# Reshaping an antibody interface with a Sulfurovum beta-lactamase

The target is a protein annotated as a beta-lactamase from an unclassified Sulfurovum, possibly a single domain of it. Its site is mostly helical and mixes aromatic and aliphatic side chains with polar and charged ones. The binder is an antibody Fv. All structures and binding effects here are computed; none is measured.

Target sequence: MATLQEAIDAFNNNELELSFKLFHELKSTNDADVLFYIGLHYKEGYGTAVDMDNALYYWKKANNKGSLDAKYRLLEITQTTSQCCKN

Starting design: VH: EVKLLESGGGLVKPGGSLKLSCTASGIKFKNFAMSWVRQIPEKRLEWVASIGDSGTAFYPDSVAGRFTISRDNVRNILYLQMSSLRSEDTALYYCARIFRLEYWGQGTLVTVSS VL: DIVMTQAAFSNPVTLGTSASISCRSTKSLVDSEGNNYLYWYLQKPGQSPQLLIYQNSNRFSGVPNRFSSSGSGTDFTLRISRVEAEDVGVYYCAQLLQIPVTFGGGTKLEIK

Predicted complex (target, then binder):
Amino acid sequence: MATLQEAIDAFNNNELELSFKLFHELKSTNDADVLFYIGLHYKEGYGTAVDMDNALYYWKKANNKGSLDAKYRLLEITQTTSQCCKN
Amino acid sequence: EVKLLESGGGLVKPGGSLKLSCTASGIKFKNFAMSWVRQIPEKRLEWVASIGDSGTAFYPDSVAGRFTISRDNVRNILYLQMSSLRSEDTALYYCARIFRLEYWGQGTLVTVSS
Amino acid sequence: DIVMTQAAFSNPVTLGTSASISCRSTKSLVDSEGNNYLYWYLQKPGQSPQLLIYQNSNRFSGVPNRFSSSGSGTDFTLRISRVEAEDVGVYYCAQLLQIPVTFGGGTKLEIK
């Protein structure tokens, strides 16, 4: 079982296939940071294909666990949608 | 190791403008929201602006319409464009990563005085 | 806006004894999922603020276990057991539940 720090280190070193694997191994912890990073990997295609549905799914879970990064990502998406429809 | 370094502070007259910069290293800057927080001398901390990784900005009413936060994700630089400056904007300005506000720069001092 | 309130000074403490710092918010900092958005920061003399406690109960990396935070809802207490000289500074509470992010006025800890 990888540690959170090992997964973050892989991410920062651009070992993105390893990074995605390690965060996936940590998924069962339901740690807010782990869930946020999984969403980020899906959004950017880091070690996986781009998948915005999974990105949003994991960010909603991360937000439910108190992730401020996820909270701001979801706020940003909501404001962009609202901006589009205001005119 | 995360490092944040602010610059661009100085003395400016009321009504003037100033642009602050913050360089970031040790993180994938483009993937994180960033913030400016200011500290008025001998007074409390005040959040001033945040920007998401896609460029959506958030401001409190005290600075809305006068300050603009922006980012250069290629050069890893966070900016704060300040205009219509007032004496109450005098403060030490920090950049910080919003995640938990756990990484702060050293601050750059802005003095607004006649 | 959520107002965060702290007393400006704690009583000076003797090294090796305990100190407590109080913080109050005008609104509950606990969300519907039970997450607490109360944060504690220390600003040592001449330094920028540094994170001590996040989400009321978690020490940030490298923070000694003699720091702890308790309370819920709107009333919070940071406790420092066995105060050391390096603990001198101003302690800020903050709420990150909602925008605008707001900070308490800070409580200065002094050593006798």

Numbering runs sequentially along each chain. Each mutant is made from, and compared with, the baseline: the best design so far.

## 1. Heavy-chain T56I

Heavy-chain T56, in CDR-H2, rests against target E76 and hydrogen-bonds to it. Relative to the baseline, T56I strengthens the predicted association and is kept. Isoleucine gives up the hydrogen bonding but lies against both target E76 and Q79, so broader packing may help in this background.

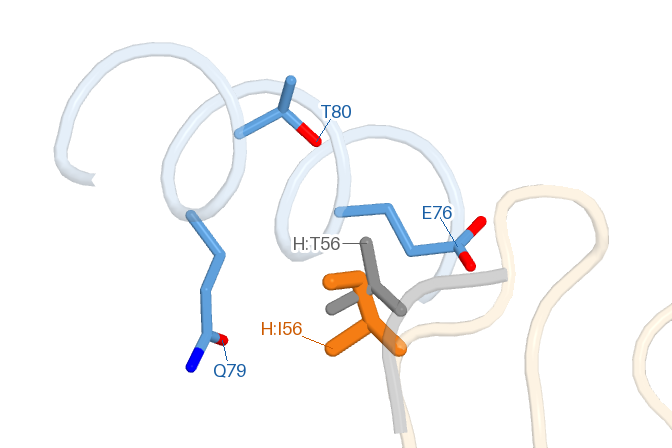
Heavy-chain T56I, with the old side chain gray, the new one orange, and target E76, Q79 and T80 blue. These views use one predicted model apiece and draw its polar contacts as dashes; the text follows the consensus of the predictions, so the two can differ.

## 2. Light-chain L97Y

Light-chain L97, in CDR-L3, hydrogen-bonds through its backbone to target K71. The thing to know about L97Y is that it leaves the predicted interaction about the same, so leucine stays. Tyrosine makes the same bond, which probably needs no particular side chain.

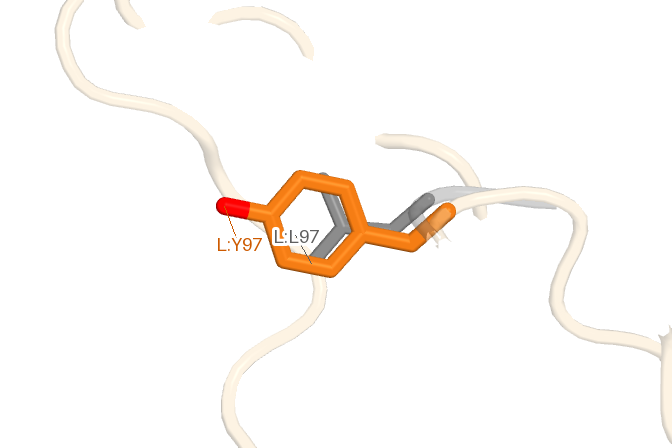
The light-chain L97Y replacement.

## 3. Heavy-chain F32Y, light-chain N58K and I99L

Heavy-chain F32, in CDR-H1, sits against target F11, F36 and Y37. Light-chain N58, in CDR-L2, has no lasting contact, while light-chain I99 meets target Y72. The combined effect is predicted to favor binding, and all three replacements carry forward.

Heavy-chain Y32 contacts target F11 and N12 and hydrogen-bonds to N12 and Y37; heavy-chain I27 and K28 also gain contact with N12. Light-chain K58 stays free, and L99 still meets target Y72. The new hydroxyl may settle CDR-H1, but no replacement can be credited alone.

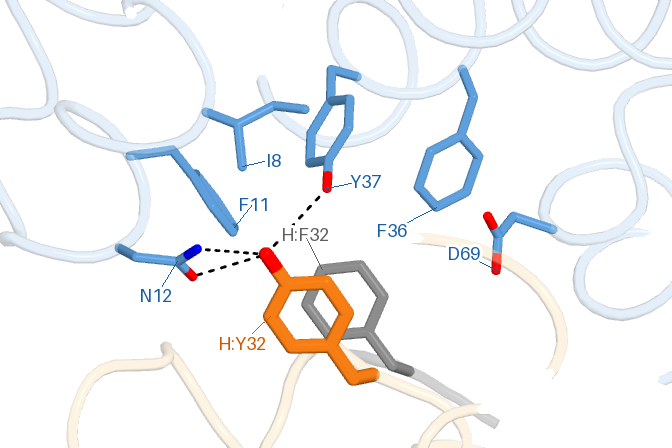
Heavy-chain F32Y with target F11, N12, F36 and Y37.

## 4. Heavy-chain I56V

Heavy-chain I56 lies against target E76 and Q79. When I56V is modeled, the complex is essentially unaffected, and the baseline stands. Valine reaches both residues, suggesting that isoleucine's extra carbon adds little.

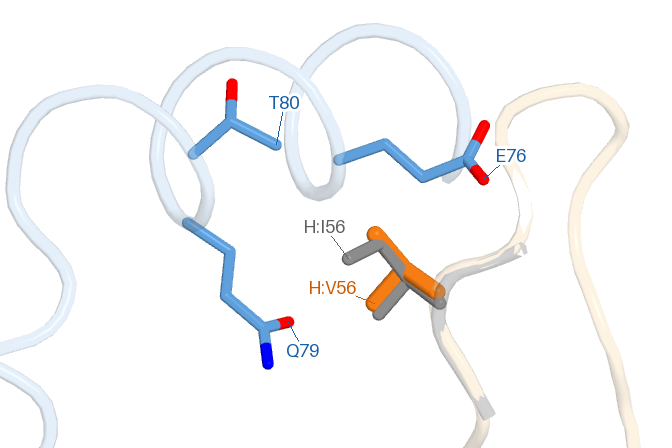
Heavy-chain I56V with target E76, Q79 and T80.

## 5. Heavy-chain N31I

Heavy-chain N31, in CDR-H1, nestles against target F11, L40 and Y46 and hydrogen-bonds to E44 and Y46. Relative to the baseline, N31I greatly weakens the predicted association and is dropped.

Isoleucine still touches target F11 and L40, and its backbone bonds to R73, but the bonds to E44 and Y46 vanish. Heavy-chain I27 and K28 also lose their hold on target N12. A bulkier, nonpolar side chain may disturb the seating of the whole loop.

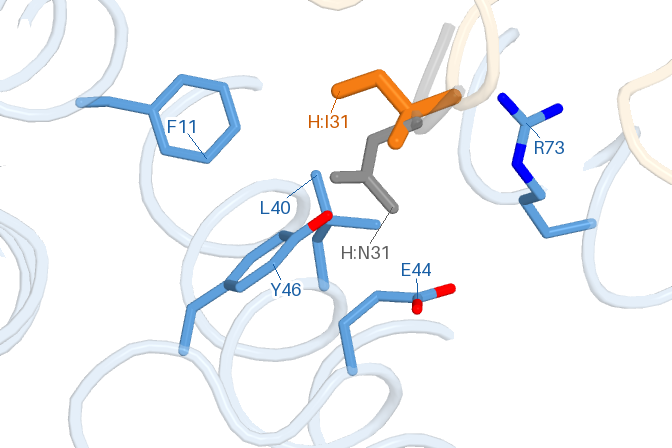
Heavy-chain N31I with target F11, L40, E44, Y46 and R73.

## 6. Heavy-chain I27L, N31I and D53K

Heavy-chain I27 touches target N12, and heavy-chain N31 bonds to target E44 and Y46. Heavy-chain D53, in CDR-H2, forms a salt bridge with target R73 near the acidic E44 and E76. Together, these replacements weaken the predicted interaction, and none is kept.

Leucine only grazes target N12, isoleucine again loses asparagine's side-chain bonds, and lysine puts a positive charge beside target R73. Any of these could contribute.

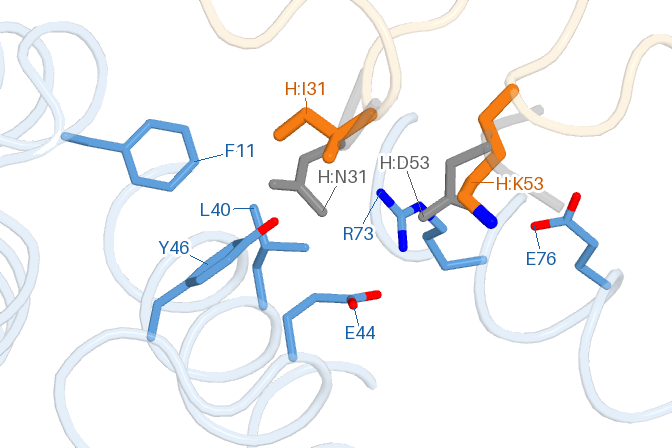
Heavy-chain N31I and D53K with target E44, Y46, R73 and E76.

## 7. Heavy-chain Y32F and L101I

Heavy-chain Y32 bonds to target N12 and Y37, while heavy-chain L101, in CDR-H3, touches target I8. The predicted effect is unfavorable for binding, so the baseline stands.

Phenylalanine returns to target F11, F36 and Y37, and isoleucine meets Y37. Heavy-chain I27 and K28 release target N12. Losing the hydroxyl may matter, but its effect cannot be separated from that of L101I.

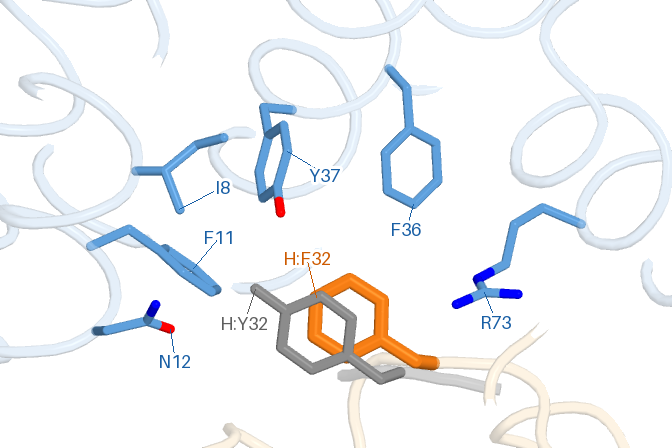
Heavy-chain Y32F with target F11, N12, F36 and Y37.

## 8. Heavy-chain I56L and light-chain S61G

Heavy-chain I56 contacts target E76 and Q79; light-chain S61, in CDR-L2, just brushes target Q5. When the pair is modeled, the complex is about as stable as before, and neither is kept. Leucine retains only target E76, and glycine has no steady partner, so the lost contacts seem minor or offset elsewhere.

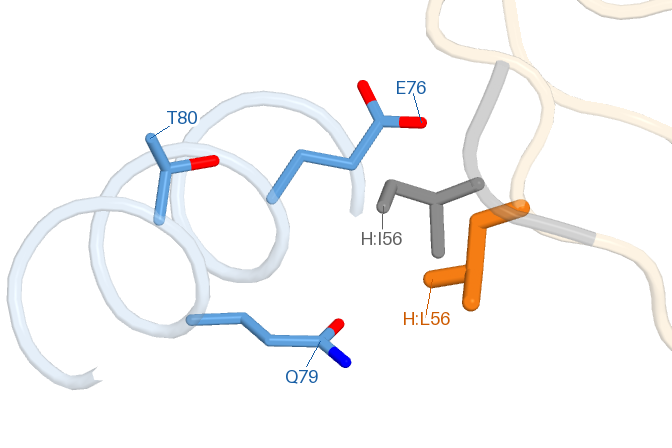
Heavy-chain I56L with target E76, Q79 and T80.

## 9. Heavy-chain G26R

Heavy-chain G26, in CDR-H1, scarcely reaches target N12. Relative to the baseline, G26R makes little difference to the predicted association and is set aside. Arginine also only skims N12, suggesting a position at the rim of the interface.

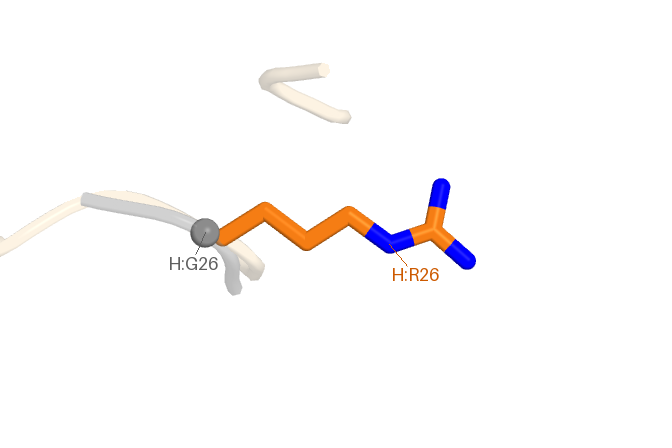
The heavy-chain G26R replacement.

## 10. Heavy-chain N31V and Y32F, light-chain E33Y

Heavy-chain N31 and Y32 supply hydrogen bonds to target E44, Y46, N12 and Y37. Light-chain E33, in CDR-L1, grazes target N64. This combination leaves the predicted interaction about where it was and is not adopted.

Those side-chain bonds disappear, but valine contacts target L40 and E44, and light-chain Y33 both presses against and hydrogen-bonds to target N64. Heavy-chain D53 gains a salt bridge to target K43. Gains may balance losses, or valine may simply fit better than isoleucine.

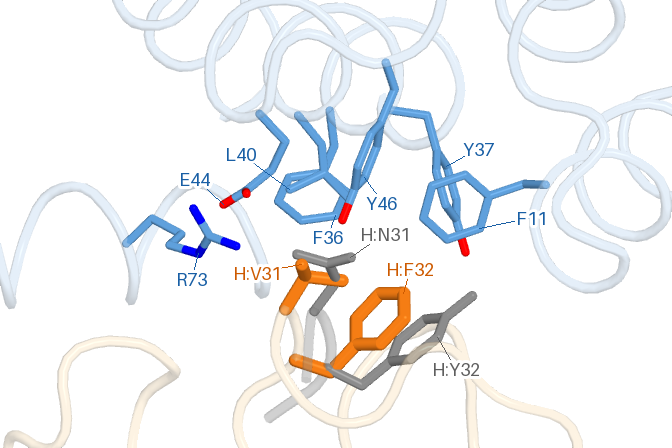
Heavy-chain N31V and Y32F with target F11, Y37, L40 and E44.

## 11. Heavy-chain I56T

This replacement restores the starting threonine where heavy-chain I56 meets target E76 and Q79. The predicted effect is roughly neutral, and isoleucine stays. Threonine trades the Q79 contact for a hydrogen bond to E76. Isoleucine's earlier advantage may therefore depend on the surrounding sequence; the contacts do not explain the difference.

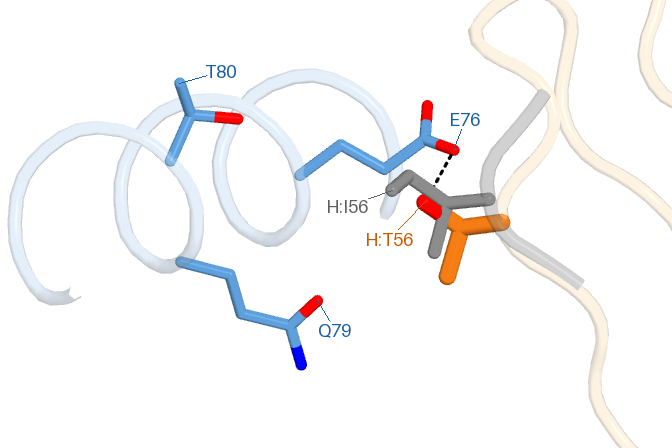
Heavy-chain I56T with target E76, Q79 and T80.

## 12. Heavy-chain K28Y, light-chain L96V and L97F

Heavy-chain K28, in CDR-H1, lies across target F11, L16 and Y46, bonding to N14 and, through its backbone, N12. Light-chain L96 touches target L68, and light-chain L97 bonds to target K71. When this mutant is modeled, the complex is strongly destabilized, so it is discarded.

The light-chain contacts survive, whereas tyrosine keeps only target F11 and L16. Lysine's flexible stem and bonding tip probably suit this spot better, although the light-chain replacements may share the blame.

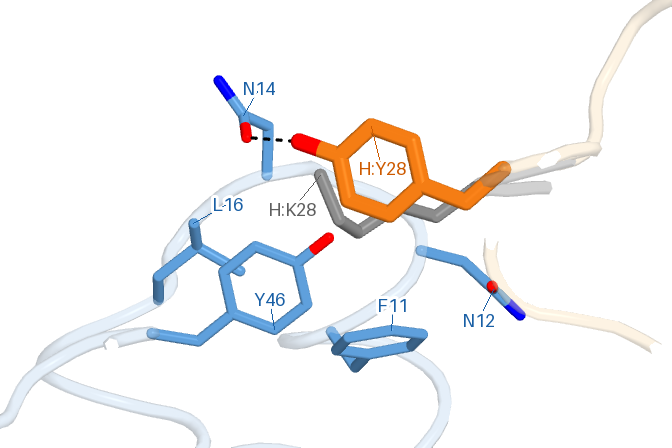
Heavy-chain K28Y with target F11, N12, N14, L16 and Y46.

## 13. Heavy-chain F58Y

Heavy-chain F58, in CDR-H2, now makes only glancing contact with target Q79. Relative to the baseline, F58Y strengthens the predicted association and carries forward.

Tyrosine settles against target Y72 and E76 and hydrogen-bonds to E76. Elsewhere, light-chain K58 gains a salt bridge to target D31. The only chemical addition is a hydroxyl, which likely anchors the ring by donating a bond to the carboxylate.

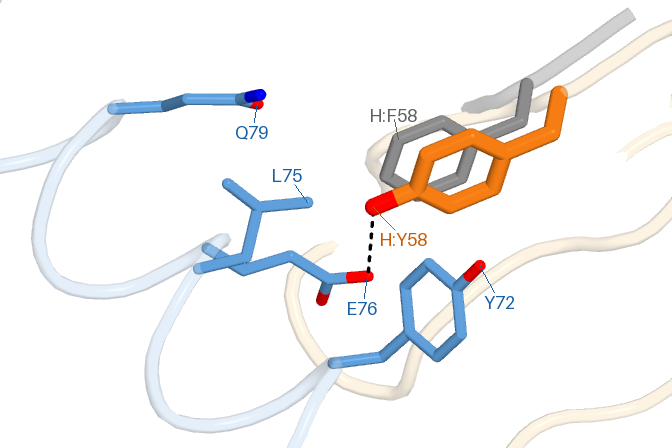
Heavy-chain F58Y with target Y72, L75, E76 and Q79.

## 14. Heavy-chain Y32F and F99Y

Heavy-chain Y32 bonds to target N12 and Y37; heavy-chain F99, in CDR-H3, covers target L68, D69 and Y72. The pair leaves the predicted interaction largely alone and is not kept.

Heavy-chain Y99 retains the same partners, while heavy-chain F32 loses the hydrogen bonds and picks up target F36. The hydroxyl at position 32 appears dispensable here, unless F99Y compensates.

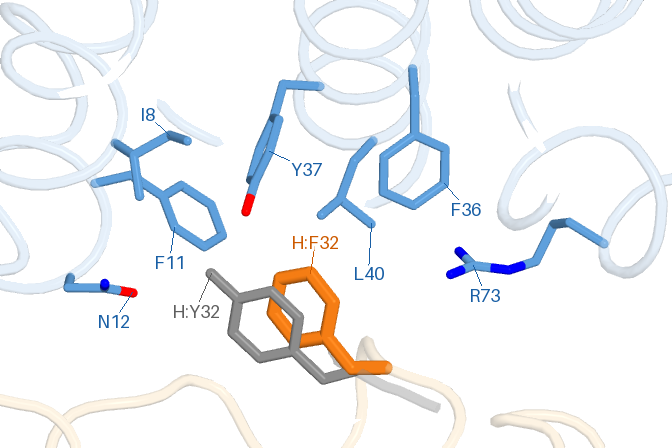
Heavy-chain Y32F with target F11, N12, F36 and Y37.

## 15. Light-chain N56L

Light-chain N56, in CDR-L2, has no persistent target contact. The computed effect of N56L is about neutral for binding, and asparagine stays. Leucine finds no partner either. The bridge from light-chain K58 to target D31 disappears, suggesting that it contributes little.

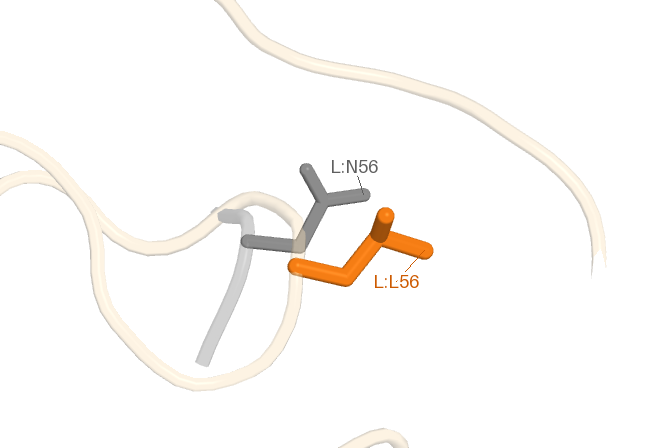
The light-chain N56L replacement.

## 16. Light-chain Y37A

Light-chain Y37, in CDR-L1, lies over target G66 and L68. When Y37A is modeled, the complex is severely destabilized, so tyrosine stays.

Alanine holds neither residue, and heavy-chain S54 and Y58 lose contacts with target E76. The large ring probably provides both local packing and support for the orientation of the whole Fv.

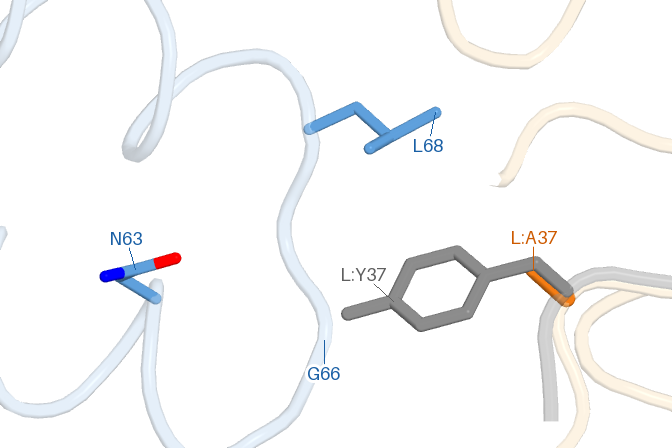
Light-chain Y37A with target N63, G66 and L68.

## 17. Heavy-chain R100M

Heavy-chain R100, in CDR-H3, forms a salt bridge with target D33. Relative to the baseline, R100M hardly alters the predicted association and is not adopted. Methionine only brushes D33. The bridge may yield little net benefit, since pairing charges means stripping water from both.

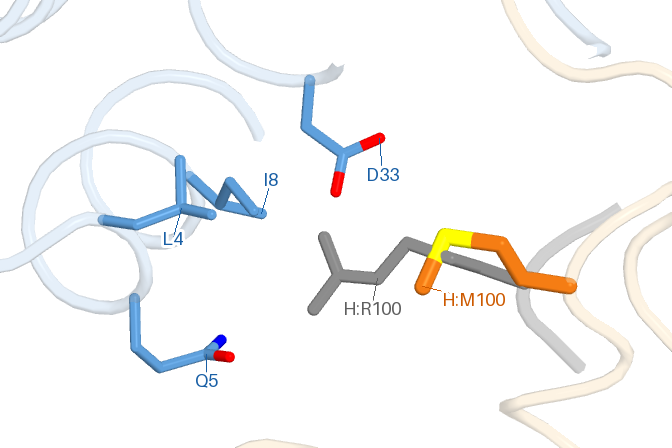
Heavy-chain R100M with target L4, Q5, I8 and D33.

## 18. Heavy-chain I98S and light-chain Q98E

Neither heavy-chain I98, in CDR-H3, nor light-chain Q98, in CDR-L3, holds a steady target contact. The thing to know about this pair is that it strengthens the predicted interaction, and both replacements are kept.

Serine just reaches target D69, and glutamate remains free. Heavy-chain R100 gains target L68, but heavy-chain F99 loses target L68 and D69. Target D69 also loses its salt bridge with heavy-chain R97 and sits near the like-charged heavy-chain E102. CDR-H3 may be shifting, but these contacts do not explain the gain, and neither replacement is tested alone.

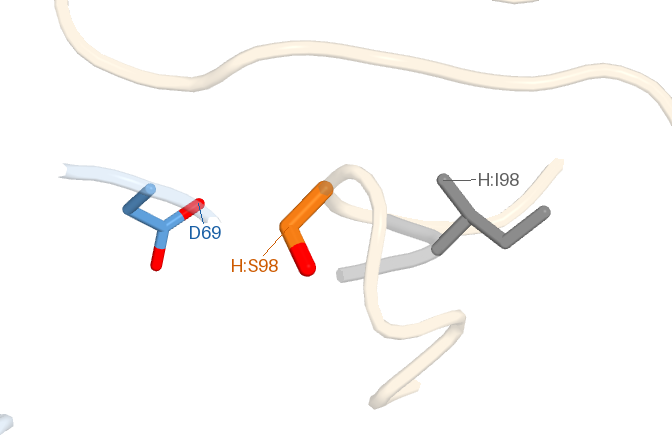
Heavy-chain I98S with target D69, the old binder overlaid on the new pose.

## What this target wants

Mutant 18 is the best design, predicted to bind far better than the start. It carries heavy-chain F32Y, T56I, F58Y and I98S, and light-chain N58K, Q98E and I99L.

Final design: VH: EVKLLESGGGLVKPGGSLKLSCTASGIKFKNYAMSWVRQIPEKRLEWVASIGDSGIAYYPDSVAGRFTISRDNVRNILYLQMSSLRSEDTALYYCARSFRLEYWGQGTLVTVSS VL: DIVMTQAAFSNPVTLGTSASISCRSTKSLVDSEGNNYLYWYLQKPGQSPQLLIYQNSKRFSGVPNRFSSSGSGTDFTLRISRVEAEDVGVYYCAQLLELPVTFGGGTKLEIK

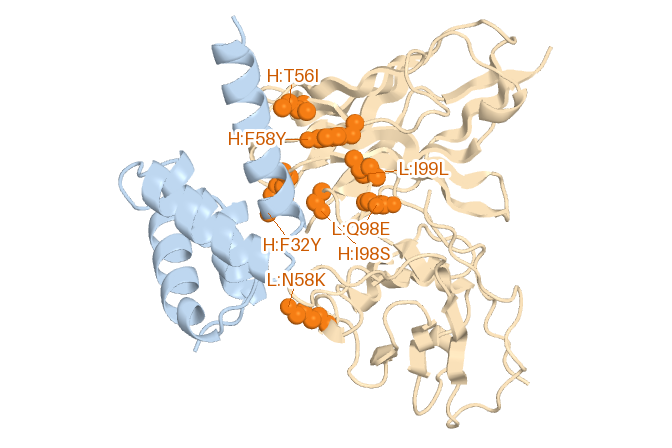
The final complex, with the target pale blue, the binder pale orange, and side chains that differ from the start as orange spheres.

Around target F11, N12 and Y46, the predictions favor side chains that both pack and hydrogen-bond: heavy-chain K28, N31 and Y32, although phenylalanine at 32 and valine at 31 pass in some combinations. They favor an acid at heavy-chain 53 facing target R73, tyrosine at heavy-chain 58 facing target Y72 and E76, and the ring of light-chain Y37 over target G66 and L68. Light-chain L96 and L99 and heavy-chain F99 add nonpolar packing around target L68 and Y72. Heavy-chain S98 and light-chain E98 are favored as a pair, while heavy-chain 26, 56 and 100 and light-chain 56 allow some latitude.

The predictions argue most clearly against isoleucine at heavy-chain 31 and against trimming light-chain Y37 to alanine. Tyrosine at heavy-chain 28 and lysine at heavy-chain 53 also look worth avoiding, though that evidence comes only from combined replacements.